Biochemist: A lysine stands out at this site, hydrogen-bonding to the backbone near the end of our minibinder. It belongs to the target, a NIPSNAP domain-containing protein from Pseudomonadota.

The target sequence is: MLPMCARIRLKPGSLPRVREWAAHLREHRAEALRTLAAEGVSIESVFLDSSADGDFLVYYMRAASEAQARQAAQASTAAIDDYHRAFKRDTWAQLTRLELLVDLQCEAGPSPQGDAGPADTARARTDG

The starting binder is: SYPGYTPEEVADIFFEEMKEASEKGENADLQKTLNEYYDLIKNAKSDEERERYERELDIFQFVWYVFNGPF

Here is the predicted structure of the unmutated complex.
Amino acid sequence: MLPMCARIRLKPGSLPRVREWAAHLREHRAEALRTLAAEGVSIESVFLDSSADGDFLVYYMRAASEAQARQAAQASTAAIDDYHRAFKRDTWAQLTRLELLVDLQCEAGPSPQGDAGPADTARARTDG
Amino acid sequence: SYPGYTPEEVADIFFEEMKEASEKGENADLQKTLNEYYDLIKNAKSDEERERYERELDIFQFVWYVFNGPF
Repeated sequence: MLPMCARIRLKPGSLPRVREWAAHLREHRAEALRTLAAEGVSIESVFLDSSADGDFLVYYMRAASEAQARQAAQASTAAIDDYHRAFKRDTWAQLTRLELLVDLQCEAGPSPQGDAGPADTARARTDG
Repeated sequence: SYPGYTPEEVADIFFEEMKEASEKGENADLQKTLNEYYDLIKNAKSDEERERYERELDIFQFVWYVFNGPF
């Protein structure tokens, strides 16, 4: 399945609400992970990109099956807390799909990079 | 159907509709819109028309999923 990536222009003055929303997800990590699993999403990453032209979020998501993920989200929406839709409704001004130019993924085994974010760049050289 | 609109304009239309539904306490009716597009695609009169409906449906599913997905 191809990843999805969206660039979201934020309404002016949204940064405090964005940071509050992100903190809420970090505080409720276990529940968030269960929701991702239930919806078939293996990765969701959200980046803040602030510039002179405005503030943006960059959403990256990957699921095993796009069709199954959409169907799971549809079923889940019927029972899910509207907190996240309210956040998006209140802070998002415009969204744009970003064009995928290349998609490279190593084999599906356990990842050797684990959770240790910044150290992973040391692995750029390989005997490939 | 949105002939003559850019992909960004079509996405904006779908996003505004979803925001309006959410403000009323309603979920956007995903299945109704999917069925509408499936019929349009099935009955398209040309490859160009079918491809336009397919692009619009692709945009709709993208916006719907981003707005209504996990987070």

Structural biologist: That is Lys88, which meets the binder's third helix and tail. All structures and binding changes here are computed predictions, not laboratory measurements. Each trial mutates the baseline, the best binder so far.

Biochemist: The first trial is Val63→Phe + Phe67→Glu, in helix 3. Val63 rests on target Leu95, and Phe67 on Arg85, Lys88 and Arg89. Would the variant be preferred?

Structural biologist: No, the baseline is predicted to bind far better. Phe63 reaches target Leu95 and Arg97, while Glu67 keeps only a backbone hydrogen bond to Lys88, forming no salt bridge despite its basic neighbours. Crowding at 63 or an unpaired charge at 67 could be responsible.

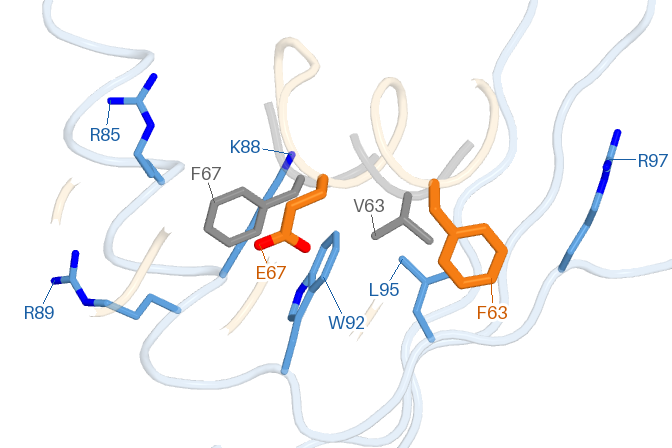
Val63→Phe + Phe67→Glu near target Lys88, Arg89 and Leu95, with old side chains gray, new ones orange and target residues blue. Only one of the repeated predictions is pictured each time, with dashes for its possible hydrogen bonds; a bond that most other predictions lack is treated as absent in the text.

Biochemist: On that helix, Phe62 covers target Met4, Ala6 and Leu95 through Arg97, and Val66 touches Ala6, Trp92 and Leu95. What does Phe62→Trp + Val66→Lys do to affinity?

Structural biologist: It sharply reduces predicted affinity. The binder sits differently, with Trp62 along target Trp92 through Leu95 and Lys66 against Lys88 and Trp92. Putting a charge in valine's nonpolar place is probably costly, though the larger ring may contribute.

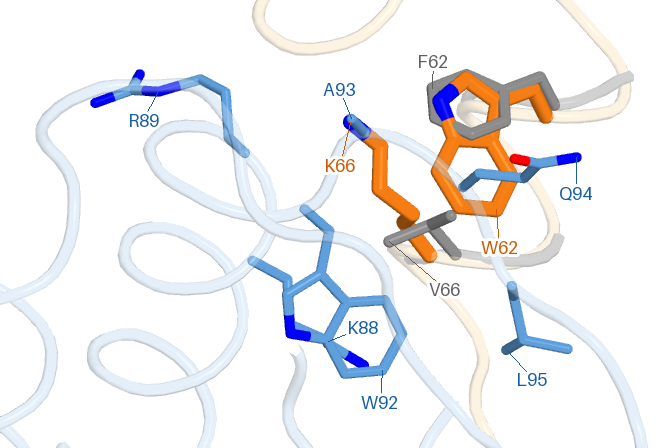
Phe62→Trp + Val66→Lys near target Lys88, Trp92 and Leu95, with the old binder laid onto the new pose.

Biochemist: Ser22 in helix 1 hydrogen-bonds to target Arg89, and Leu30 in helix 2 leans on Gln74. How would you describe the impact of Ser22→Lys + Leu30→Ser?

Structural biologist: Negative, by the prediction. Lys22 lies against the similarly charged target Arg85, and Ser30 hardly reaches Gln74. Binder Asn27 also loses its bond to Arg85. Repulsion and lost packing are both plausible causes.

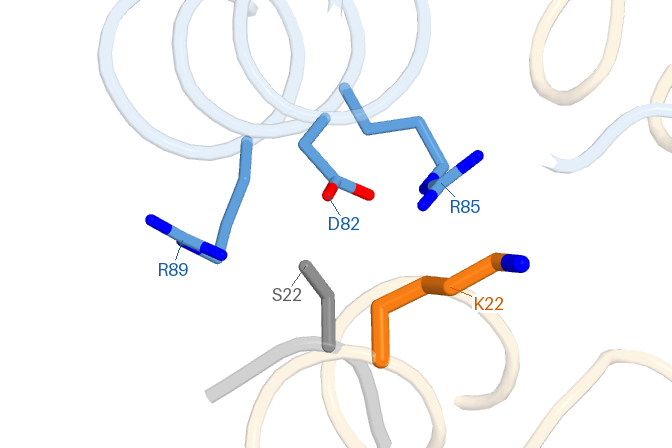
Ser22→Lys beside target Asp82, Arg85 and Arg89.

Biochemist: Would Asp58→Trp + Val66→Ile be favored? Asp58, in helix 3, forms a salt bridge with target Arg97, and Val66 occupies that nonpolar patch.

Structural biologist: No, the baseline is expected to bind better. Trp58 only grazes target Arg97, while Ile66 keeps Trp92 and Leu95 but trades Ala6 for Met61. The missing salt bridge may matter, as may the extra bulk at 66.

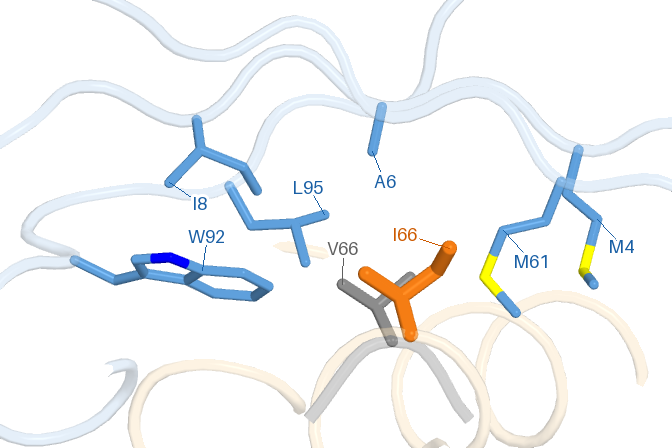
Val66→Ile among target Ala6, Met61, Trp92 and Leu95.

Biochemist: Asn27, in a binder loop, hydrogen-bonds to target Arg85 and the backbone of Thr77. What does Asn27→Gln do to affinity?

Structural biologist: It leaves predicted affinity about the same. Gln27 loses those bonds and just brushes target Ala73, Gln74 and Arg85. Perhaps asparagine's bonds are worth little more than the bonds to water they replace.

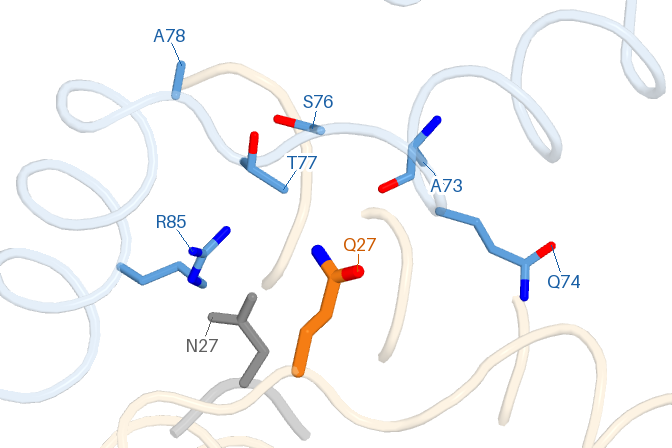
Asn27→Gln near target Gln74, Thr77 and Arg85.

Biochemist: What is the impact of Ser22→Glu + Gln31→Tyr? Ser22 bonds to target Arg89, while Gln31 in helix 2 scarcely meets Gln74.

Structural biologist: Most likely negligible, as modelled. Glu22 makes a salt bridge with target Arg89, and Tyr31 settles against Gln74. However, binder Asn27 loses its bond to Arg85, and Phe67 exchanges packing against Lys88 and Arg89 for Trp92, so gains and losses may cancel.

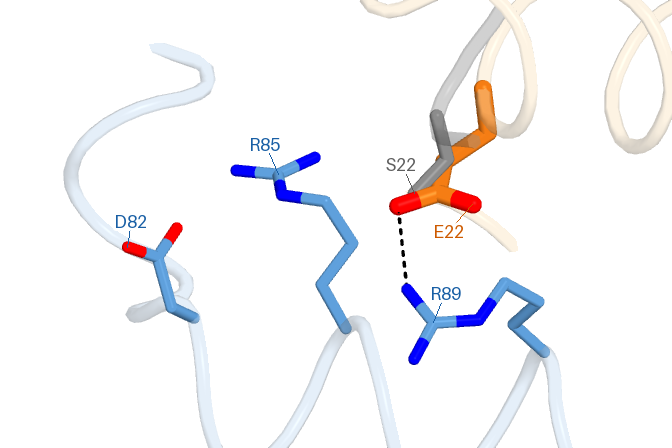
Ser22→Glu beside target Asp82, Arg85 and Arg89.

Biochemist: Would Asn27→Leu + Pro70→Val be preferred? Asn27 bonds to target Thr77 and Arg85, and Pro70, in the tail, nestles against Leu36, Glu39 and Val41.

Structural biologist: No, the prediction favors the baseline. The binder adopts another pose, with Leu27 on target Gln74 and Val70 over by Met4, Ala69 and Arg70. A branched side chain may suit the tail's original seat poorly, but neither mutation is tested alone.

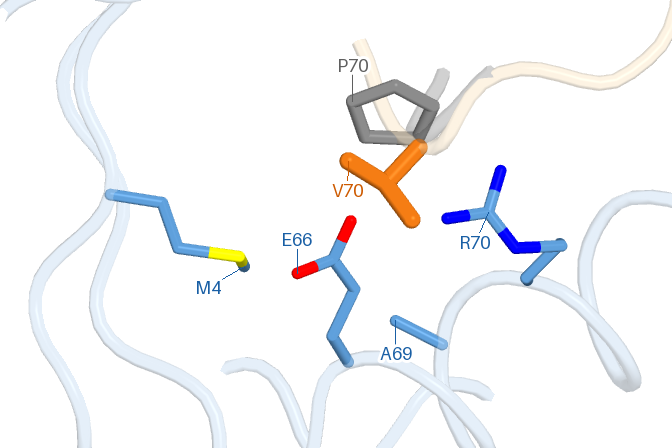
Pro70→Val near target Met4, Ala69 and Arg70, with the old binder laid onto the new pose.

Biochemist: Back to Phe67, lying along target Arg85, Lys88 and Arg89. What does Phe67→Gln alone do?

Structural biologist: It leaves computed affinity essentially alone. Gln67 gives up the packing but retains the backbone bond to target Lys88, so the ring seems dispensable. That points to glutamate's charge, Phe63 or both in the first trial.

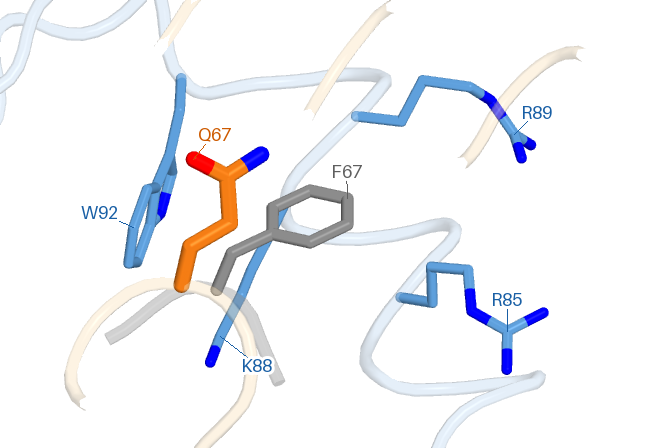
Phe67→Gln beside target Arg85, Lys88, Arg89 and Trp92.

Biochemist: And how would you rate Gln31→Leu, where the glutamine only skims target Gln74?

Structural biologist: The expected effect is negligible. Leu31 now rests on Gln74, but binder Leu30 comes off it, and Tyr65 and Phe67 shed some packing. It looks like contact moved around without a net gain.

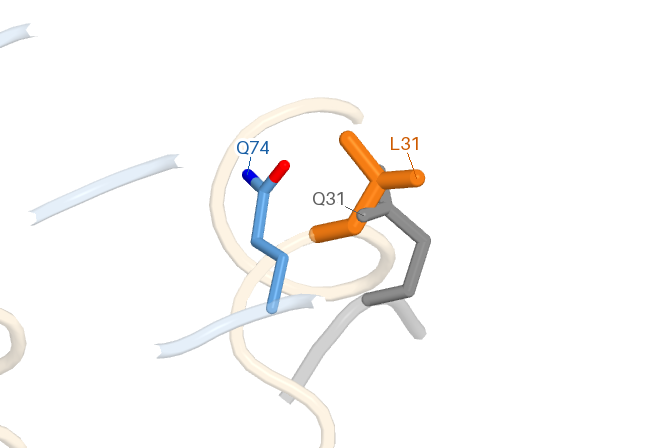
Gln31→Leu next to target Gln74.

Biochemist: Next is Phe62→Asp + Phe71→His. Phe62 covers the target's strands around Met4 and Arg97. Terminal Phe71 fills a pocket of target Leu25, Ala32, Thr35, Leu36, Glu44 and His84. Is this variant preferred?

Structural biologist: Yes, it is predicted to bind better and becomes the baseline. Asp62 takes over the salt bridge to target Arg97 from binder Asp58. His71 keeps most of the pocket contacts and hydrogen-bonds to Glu44. A polar ring plausibly suits a greasy pocket containing an acid, although either mutation could supply the gain.

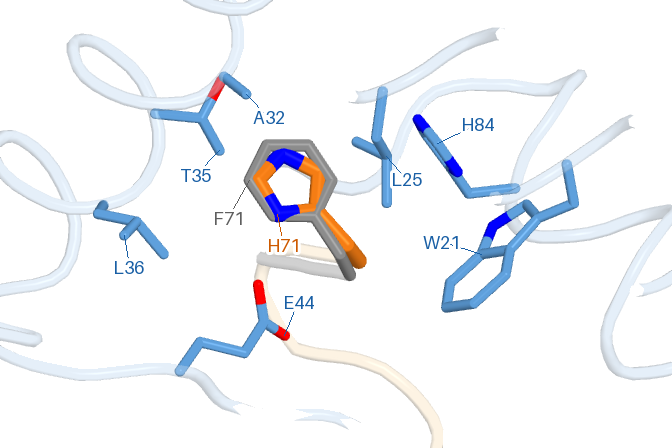
Phe71→His among target Leu25, Leu36, Glu44 and His84.

Biochemist: In this baseline, Tyr65 of helix 3 touches target Met1. What does Tyr65→Phe do to affinity?

Structural biologist: Very little is predicted to change, so tyrosine stays. Phe65 lies against target Val41 and Met61 instead, suggesting that the hydroxyl adds little and either ring finds a nonpolar partner.

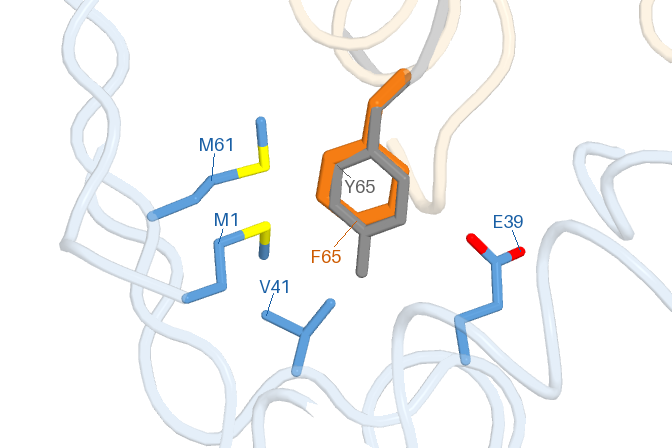
Tyr65→Phe near target Met1, Val41 and Met61.

Biochemist: Asn27 now hydrogen-bonds just to target Arg85. How would you describe the impact of Asn27→Lys?

Structural biologist: Positive, by the prediction, and it is carried forward. Lys27 hydrogen-bonds to the backbone of target Ala73, Gln74 and Ser76. Carbonyls exposed near a helix end welcome a positive group, which may outweigh the nearby charge of Arg85 and explain why neutral glutamine brings no gain. Elsewhere, binder Asp12 gains a bond to target Gln94, and Ser22 to Arg89.

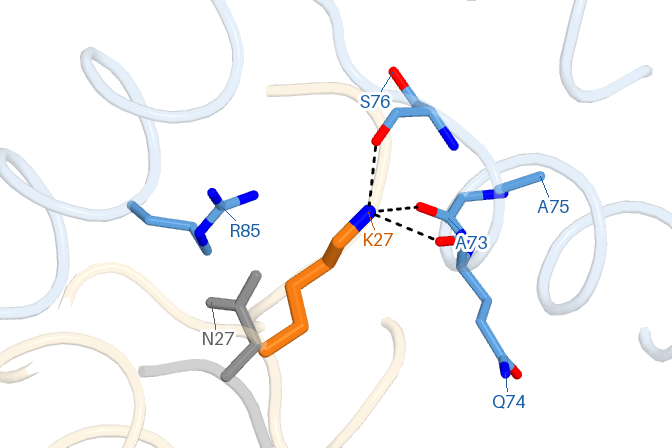
Asn27→Lys near target Ala73, Gln74, Ser76 and Arg85.

Biochemist: Would Ala11→Ser + Asp12→Thr be preferred? In helix 1, Ala11 is at the fringe of target Leu95, and Asp12 has that bond to Gln94.

Structural biologist: No, the baseline's modelled binding is far stronger. Ser11 bonds to the backbone of target Leu95, but Thr12 hardly meets Gln94, and the tail's packing changes. Losing the aspartate bond may contribute, though the contacts don't explain so large a drop.

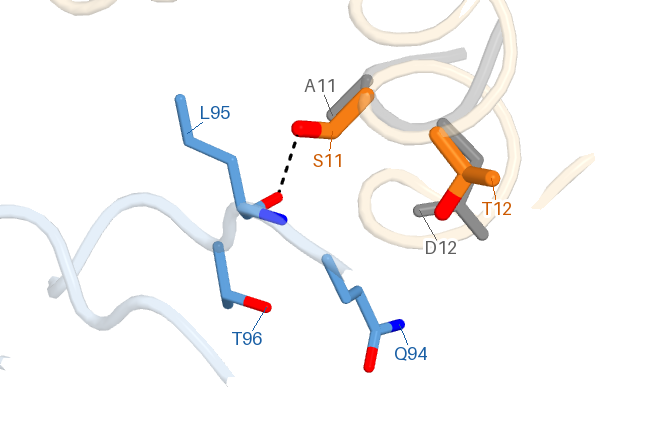
Ala11→Ser + Asp12→Thr beside target Gln94, Leu95 and Thr96.

Biochemist: What does Phe67→Gln + His71→Trp do? Phe67 lies along the target's basic helix, and His71 sits in the pocket, bonded to Glu44.

Structural biologist: It greatly reduces predicted binding. The variant cannot be placed reliably, so its contacts are unknown. Since Gln67 alone is tolerated in an earlier baseline, I suspect tryptophan is too large for the pocket.

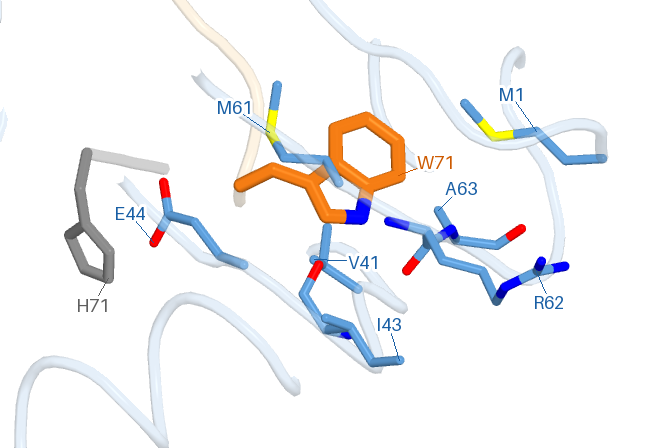
His71→Trp near target Val41, Glu44 and Met61, with the variant laid onto the earlier design's pose.

Biochemist: Leu30 now contacts target Arg70 and Gln74, and Pro70 contacts Leu36, Glu39 and Met61. What is the impact of Leu30→Gln + Pro70→Glu?

Structural biologist: Strongly negative, as computed. Gln30 makes only glancing contact. Glu70 gains a backbone bond to target Glu39 but brings its charge close to both Glu39 and Asp82. Repulsion probably compounds the lost nonpolar packing.

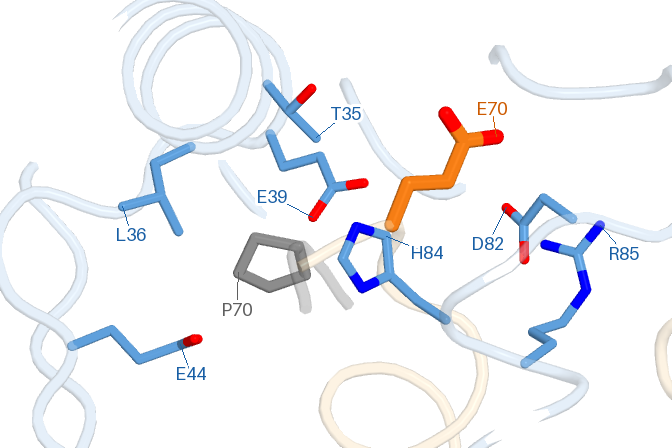
Pro70→Glu near target Leu36, Glu39 and Asp82.

Biochemist: Would Leu34→Glu + Pro70→Ala be favored? Leu34, in helix 2, has no consistent partner, and Pro70 still meets target Leu36, Glu39 and Met61.

Structural biologist: Yes, it is expected to bind better, and both mutations join the baseline. Glu34 forms a salt bridge with target Arg70. Ala70 rests on Tyr59 and bonds through its backbone to Lys88, while binder His71 trades a backbone bond to Tyr59 for ones to Trp21 and His84. The new charge pair, a more adaptable tail or both could be responsible.

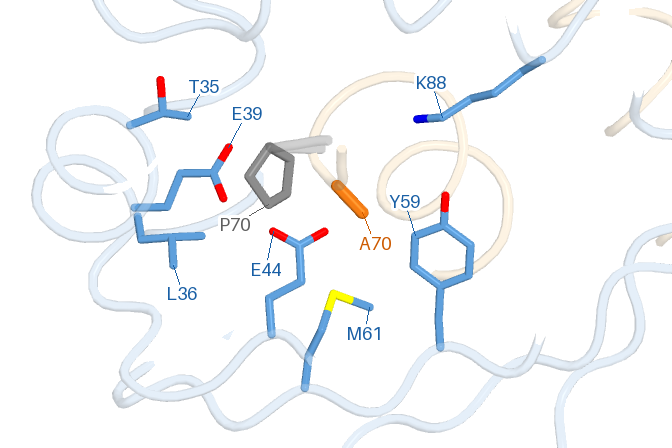
Pro70→Ala among target Leu36, Tyr59, Met61 and Lys88.

Biochemist: Asp62 touches target Met4 and pairs with Arg97. What does reverting it, Asp62→Phe, do to affinity?

Structural biologist: Predicted affinity holds about level, so aspartate stays. The pose shifts, and Phe62 covers target Met4, Ala6, Leu95 and Arg97. Packing apparently substitutes for the salt bridge. This hints that His71 drives the earlier paired gain, although the background has since changed.

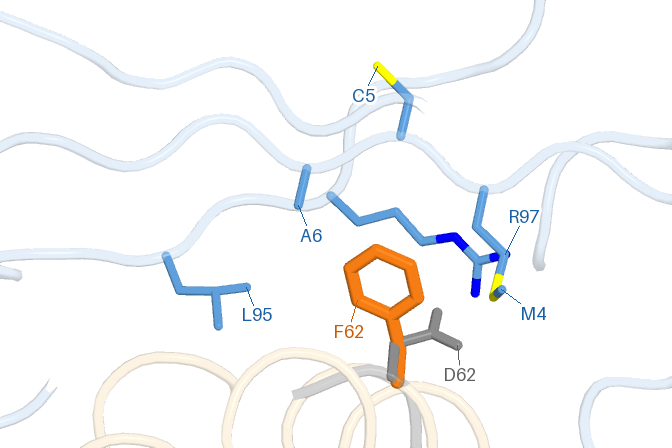
Asp62→Phe near target Met4, Ala6, Leu95 and Arg97.

Biochemist: Which design comes out best overall?

Structural biologist: The one carrying Asn27→Lys + Leu34→Glu + Phe62→Asp + Pro70→Ala + Phe71→His. It is predicted to bind far better than the start, with a confidently modelled interface.

Its sequence is: SYPGYTPEEVADIFFEEMKEASEKGEKADLQKTENEYYDLIKNAKSDEERERYERELDIFQDVWYVFNGAH

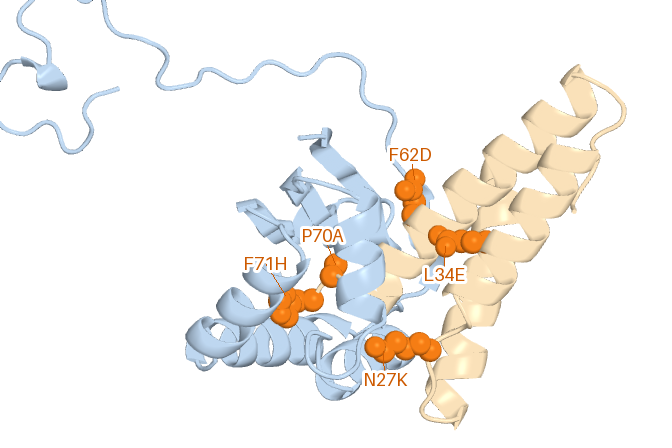
The final complex, with the target pale blue, the binder pale orange and side chains that differ from the start as orange spheres.

Biochemist: So what does this target want from a binder?

Structural biologist: The predictions favor a tail with histidine at 71, filling the pocket and bonding to target Glu44, preceded by a small alanine at 70. Target Lys88 holds the binder's backbone at 67 and 70. In helix 3, they favor compact valines at 63 and 66 on the nonpolar surface around target Leu95, with binder Phe15 alongside. Position 62 accepts aspartate or phenylalanine, 65 tyrosine or phenylalanine, and 67 phenylalanine or glutamine.

Around that core, they favor charged side chains with definite target partners: Lys27 at the backbone around Ala73, Glu34 with Arg70, and Asp12 with Gln94. Of these, only Lys27 shows its benefit as a single mutation.

They argue against lysine at 22 or 66, glutamate at 67 or 70, valine at 70, extra bulk at 63, 66 or 71, and replacing Leu30 with a polar residue or disturbing Ala11 and Asp12. Those warnings all come from paired mutations, so the blame on any one residue remains an inference.